# Designing a minibinder against ribosome-binding factor A

The target, ribosome-binding factor A from Bacteria division WOR-3, presents a mixed chemical problem. The site spans helices, strands and loops, with greasy side chains lying among charged ones and exposed backbone groups. A binder has to cover the greasy parts without stranding polar groups that would otherwise bond to water.

Target sequence: MQYRERRVADAIRDIVADIILTKIADPGVGFVTVTRCSLSRDLRNATIYFSAMGDEEERQRSLAHLEHARGFIRHQLGLRLKMKFLPDIHFELDEILAQEQRIGKLLDELNPKPETEPQPGNEENN

Starting design, a 64-residue minibinder with three helices: SENRKYYEEMAGAKTEEEFRRVAEEMLEANAEKGKVTPQEAEEWLDDLLRQFRFRMAMERAEAQ

Predicted starting complex, target first:
């Protein structure tokens, strides 16, 4: 059961990524890559997580433009995915990498390194 | 810039070597502009290669 749902979610992830790369002409989407997909338990909602290039404003612009294209993307997904129910799709920025960097910065603040500039590199704990 | 040419080249790539070369070139150009860190670029490349391998697998299945 869980493996089959994950296989469906992975298929949605990869199909949506291809649709974005090959079928979306909106320059406001910017440069994005789809990283993962999460299906709701009832299989009626799929959350598409993506990474976007740029600063926070550019990332939010990408999100807004993908949400605007959501209906078109869902239609294209339906042409390729043979399910009884085609899930509604939602887009979210993937924050996992940002969380890892945030945790690293917190650890640096809690464990101050020797900060003499003549000792670069060989004793860093980043 | 728009990165439009990289999109077109990646969409048209027929081998993983070609796709990887274009993806690395694009990520390098954006790293020079400060739009992606080296660590982010590695994760982006992994994701892009997964997408390409999926596309090739689908095309191979359809050709049979």

All structures and changes in binding described here are computed, and none has been checked by experiment. Each round makes one or more replacements in the reference, meaning the best design so far.

## Met10 to Phe

Replacing Met10 with Phe in the binder's first helix is predicted to be tolerated. Met lies against the target's Phe31, and the ring also reaches Leu21. The wider contact brings no clear benefit, so Met stays.

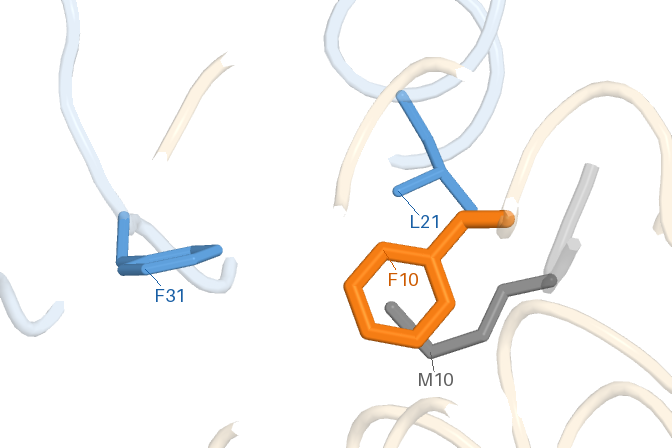
Met10 to Phe beside target Leu21 and Phe31, with the old side chain gray, the new one orange and target residues blue. These views use one predicted model apiece and draw its polar contacts as dashes; a bond that most other predictions lack is treated as absent in the text.

## Tyr7 to Arg

Tyr7 to Arg, also in the first helix, is predicted to strengthen binding. Tyr touches target Leu21 and Phe31 and hydrogen-bonds to the backbone of Gly30 and Val32. Arg still rests on Phe31 but bonds to the backbone of Ile20, Ile24 and Gly30. Its guanidinium group can donate hydrogen bonds in several directions, which probably suits the carbonyls between the target's helix and strand. Arg7 enters the reference.

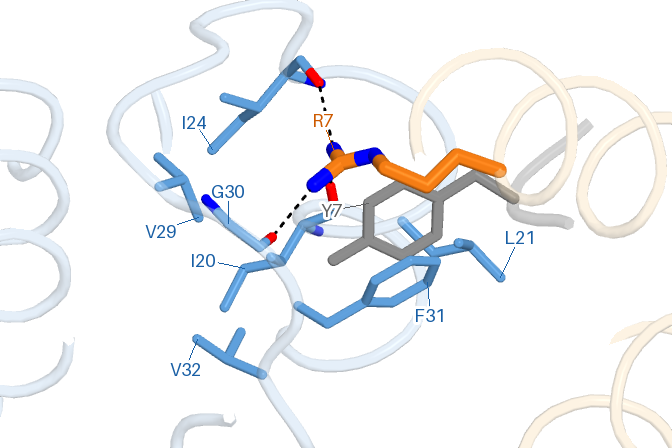
Tyr7 to Arg, with target Ile20, Ile24, Gly30 and Phe31.

## Arg7 to Trp

With Trp in place of Arg7, binding is predicted to weaken. The indole covers target Leu21 and Phe31, but the backbone hydrogen bonds disappear, as do polar contacts from binder Arg50. Greasy contact apparently cannot make up for them, and Arg is retained.

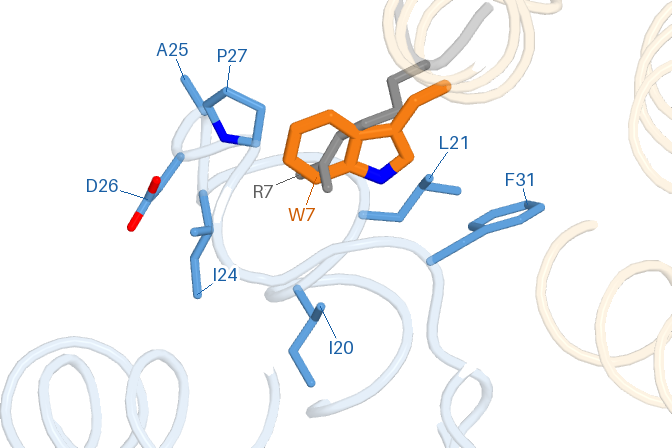
Arg7 to Trp, near target Ile20, Leu21 and Phe31.

## Arg7 to Lys, Asp47 to Val and Arg55 to Tyr

Together, these replacements are predicted to be severely damaging. In the reference, Arg7 bonds to the target's backbone, while in the third helix Asp47 sits on target Thr33 and Arg55 grazes Asp18 and Thr22. The variant cannot be placed reliably on the target, so the cause is unresolved, and all three are dropped.

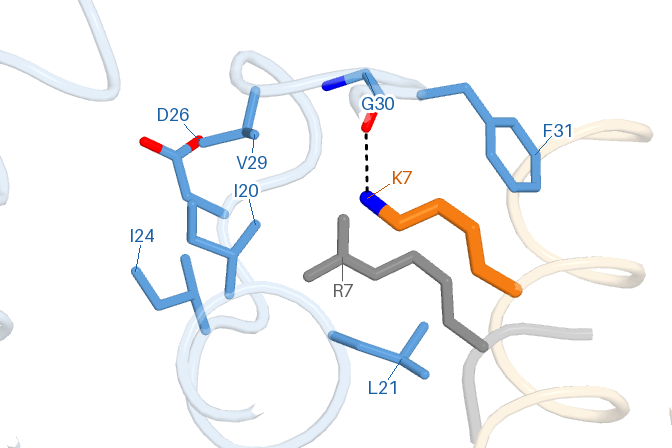
Arg7 to Lys, with target Ile20, Ile24, Gly30 and Phe31.

## Gln51 to Ile

In the third helix, Gln51 to Ile is predicted to be tolerated. Gln touches target Ala17, and Ile touches both Ala17 and Asp18. A polar side chain does not seem essential here, but with no clear gain the reference keeps Gln.

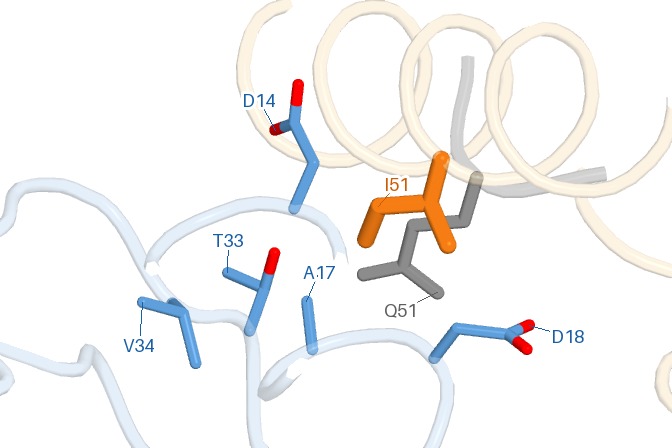
Gln51 to Ile, beside target Ala17 and Asp18.

## Arg7 to Val

Arg7 to Val is predicted to be damaging. Val still meets target Phe31, but its side chain is short and cannot hydrogen-bond. As with Trp, the loss suggests that Arg's value lies in its bonds to the target's backbone. Arg stays.

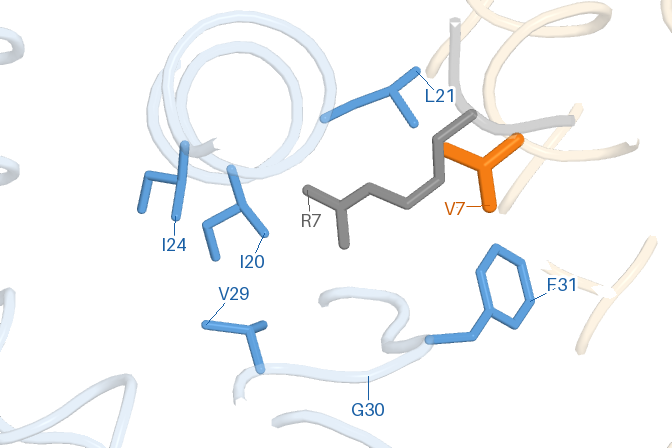
Arg7 to Val, with target Ile20, Ile24, Gly30 and Phe31.

## Lys35 to Leu

Changing Lys35 to Leu, in the loop before the third helix, is predicted to weaken binding. Lys touches target Gly54 and forms a salt bridge with Glu58, whereas Leu keeps only the Gly54 contact. Losing the charge pair is the likely cost, and Lys remains.

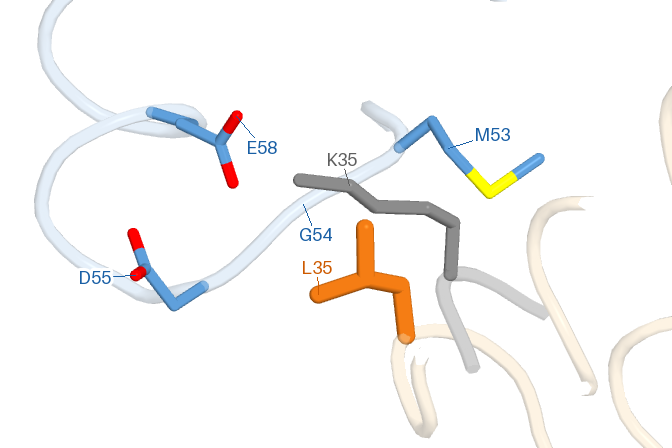
Lys35 to Leu, near target Gly54 and Glu58.

## Asn30 to Asp

Asn30 to Asp, in the second helix, is predicted to weaken binding sharply. Asn lies against target Met53, while the Asp variant has no dependable modelled position on the target. The side chains are similar in shape, so the likely problem is a negative charge beside a greasy residue. Asn is kept.

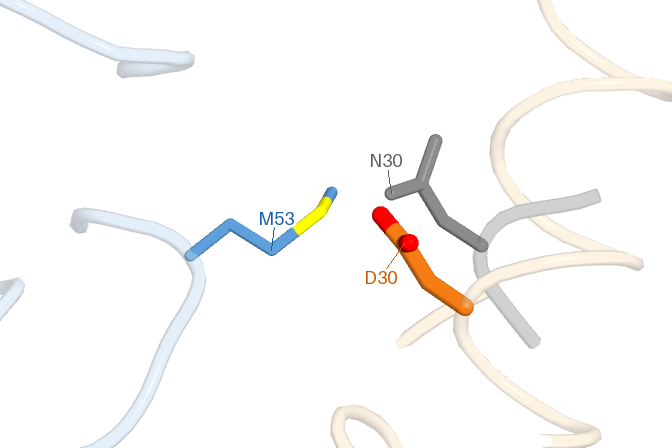
Asn30 to Asp, next to target Met53.

## Leu48 to Phe

Leu48 to Phe, in the third helix, is predicted to be advantageous. Leu makes no lasting contact with the target, but Phe reaches Phe31 and Thr33 on the strand. Binder Phe19 and Gln51 also come against target Leu21. The larger ring plausibly fills space that Leu leaves open, and this design becomes the reference.

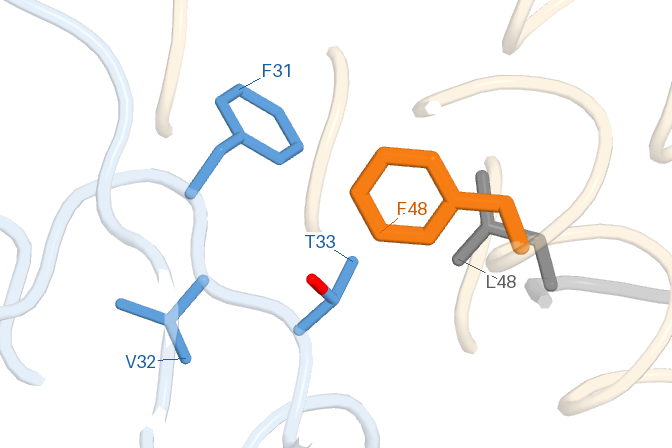
Leu48 to Phe, with target Phe31, Val32 and Thr33.

## Asn3 to Met, Met10 to Trp and Phe54 to Asn

This combination is predicted to be strongly damaging. Met3 adds target Gly30 to Asn's contact with Phe31, and Trp10 touches Leu21 and Phe31 as Met does. Asn54 hydrogen-bonds to target Asp14 but gives up Phe's contact with Ile15. The binder shifts, and its Arg7 and Phe48 both leave Phe31. Crowding by Trp or the loss of the Phe54 ring could be responsible. None is carried forward.

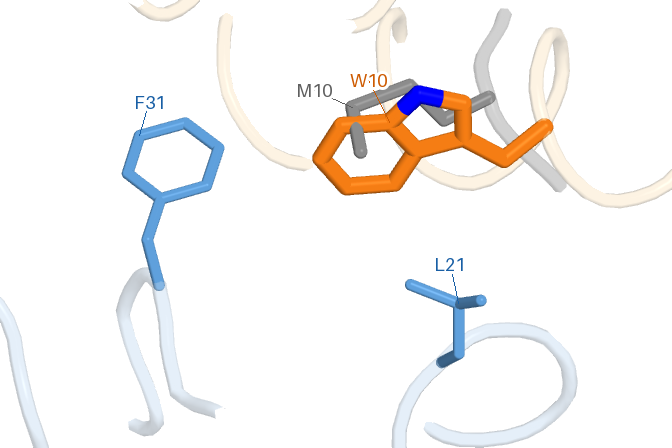
Met10 to Trp, beside target Leu21 and Phe31.

## Asn3 to Leu, Ala11 to Gln and Glu43 to Asp

A large weakening of binding is predicted for this set, and it is discarded. Leu3 touches target Phe31 as Asn does. Gln11 keeps Ala's contact with Thr22 and bonds to the Leu21 backbone, while the shorter Asp43 loses Glu's hydrogen bond to Gln101. Binder Met10 and Phe19 part from Leu21, and Phe48 from Phe31. That looser hydrophobic fit may explain the result, though no single replacement can be blamed.

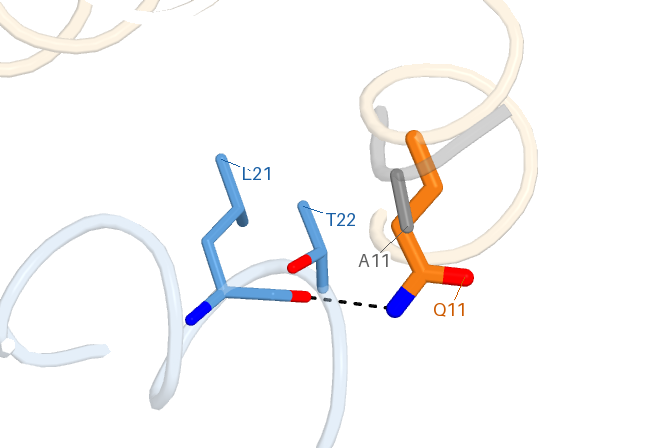
Ala11 to Gln, with target Leu21 and Thr22.

## Asn30 to Met, Glu42 to Thr and Arg55 to Tyr

These replacements are predicted to weaken binding, leaving the reference unchanged. Met30 and Tyr55 keep their predecessors' target partners, Met53 for the former and Asp18 and Thr22 for the latter. Position 42 has no regular partner in either form. The first helix gains contacts with target Pro27 and Val29, but binder Phe48 loses Phe31 and Gln51 loses Asp18 and Leu21, possibly a poor trade.

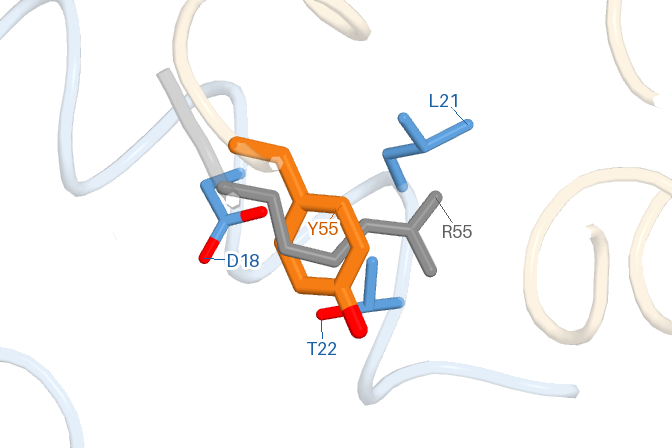
Arg55 to Tyr, near target Asp18, Leu21 and Thr22.

## Gln39 to Glu, Arg50 to Gln and Gln51 to Asn

Made together in the third helix, these replacements are predicted to be advantageous. Positions 39 and 50 have no persistent target contact before or after. Gln51 touches target Ala17, Asp18 and Leu21 and bonds to the Asp18 backbone; Asn keeps Ala17 and bonds to the backbone of both Asp14 and Asp18. Binder Glu40 also gains a hydrogen bond to target Gln101. The new bonds may help, as may removing a positive charge near target Arg13, but the effects cannot be separated. All three join the reference.

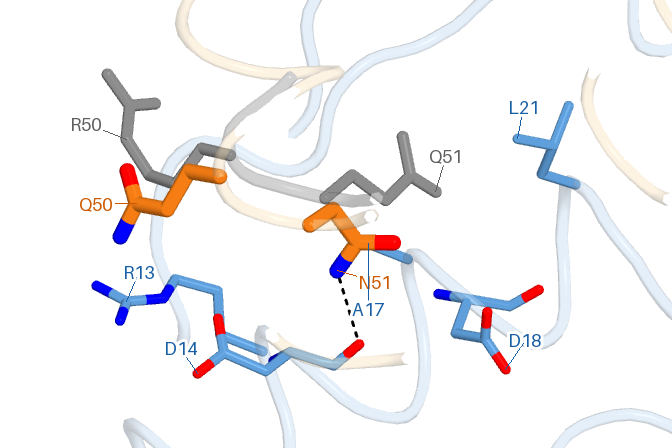
Gln51 to Asn and Arg50 to Gln, with target Arg13, Asp14, Ala17 and Asp18.

## Ser1 to Asp

At the binder's N-terminus, Ser1 to Asp is predicted to be damaging. Neither residue holds a contact with the target. Binder Glu40 loses its hydrogen bond to target Gln101, but the contacts do not explain how this replacement would cause that. Ser stays.

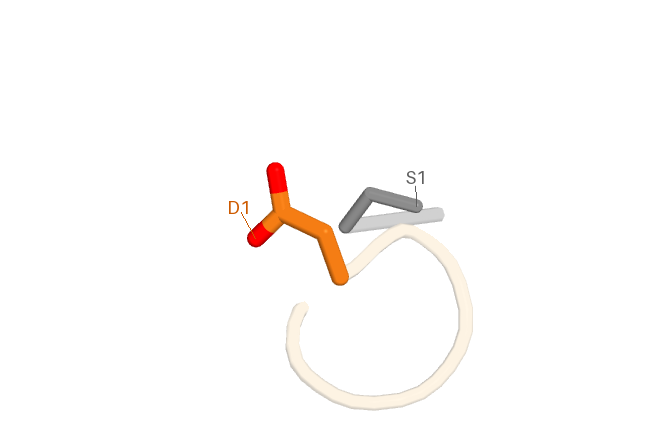
Ser1 to Asp, with no target residue near enough to show.

## Ala11 to Met, Asn30 to Val and Lys35 to Asn

The three together are predicted to weaken binding greatly, and none is kept. In the reference, Ala11 meets target Thr22, Asn30 and Lys35 lie on Met53, and Lys35 pairs with Glu58. No trustworthy complex emerges for the variant. Removing the Lys charge may contribute, as it seems to with Leu, but the other replacements could matter as much.

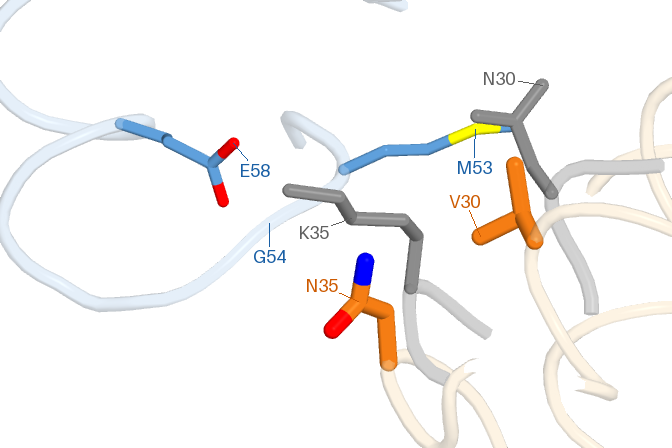
Lys35 to Asn and Asn30 to Val, near target Met53, Gly54 and Glu58.

## Asn3 to Leu, Asp47 to Ser and Arg55 to Lys

This set is predicted to be damaging and is not adopted. Leu3 adds target Gly30 to the Phe31 contact, Ser47 stays on Thr33 and gains hydrogen bonds to it and the Val34 backbone, and Lys55 preserves Arg's salt bridge with Asp18. However, binder Arg7 and Met10 come away from Phe31, and Phe19 from Leu21. These losses may outweigh the new bonds.

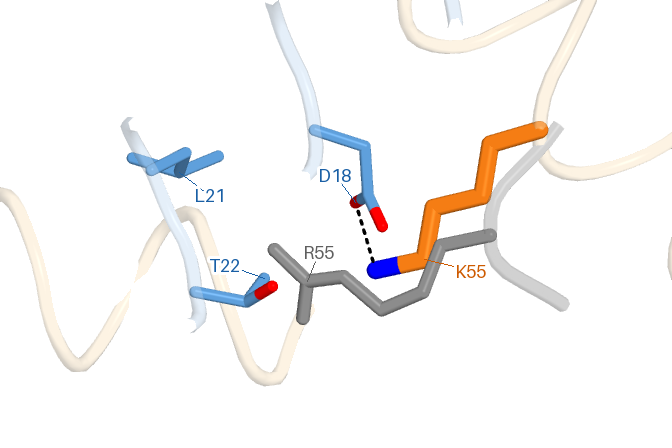
Arg55 to Lys, with target Asp18, Leu21 and Thr22.

## The final design and what the site favors

The best design carries Tyr7 to Arg, Gln39 to Glu, Leu48 to Phe, Arg50 to Gln and Gln51 to Asn. It is predicted to bind far better than the starting design, with a confidently modelled interface.

Final sequence: SENRKYREEMAGAKTEEEFRRVAEEMLEANAEKGKVTPEEAEEWLDDFLQNFRFRMAMERAEAQ

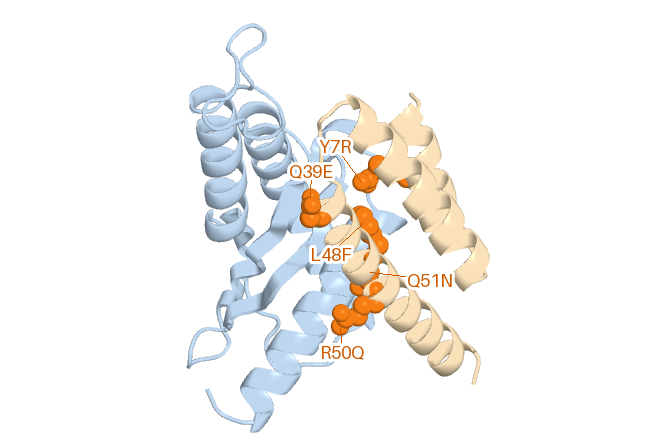
The final complex, with the target pale blue, the binder pale orange and side chains that differ from the start as orange spheres.

The predictions favor a hydrophobic center built around target Phe31 and Leu21. Binder Met10 covers both, Phe19 meets Leu21, and an aromatic ring at position 48 reaches Phe31 and Thr33. Trp44, which is never varied, spans the target's strands from Phe31 to Met53, while Phe54 lies on Asp14 and Ile15.

Around that center, the predictions favor well-placed polar groups: Arg at binder position 7 for the backbone of target Ile20, Ile24 and Gly30, Lys at 35 for target Glu58, and neutral Asn at 30 against target Met53. Asn51 bonds to the backbone of the target's helix, though its benefit is seen only in combination.

The changes to avoid, by the same predictions, are a hydrophobic replacement for Arg7 or Lys35 and Asp at position 30 or, for unclear reasons, position 1. Combinations that gain peripheral contacts while loosening the hold on target Phe31 and Leu21 are also predicted to bind more weakly.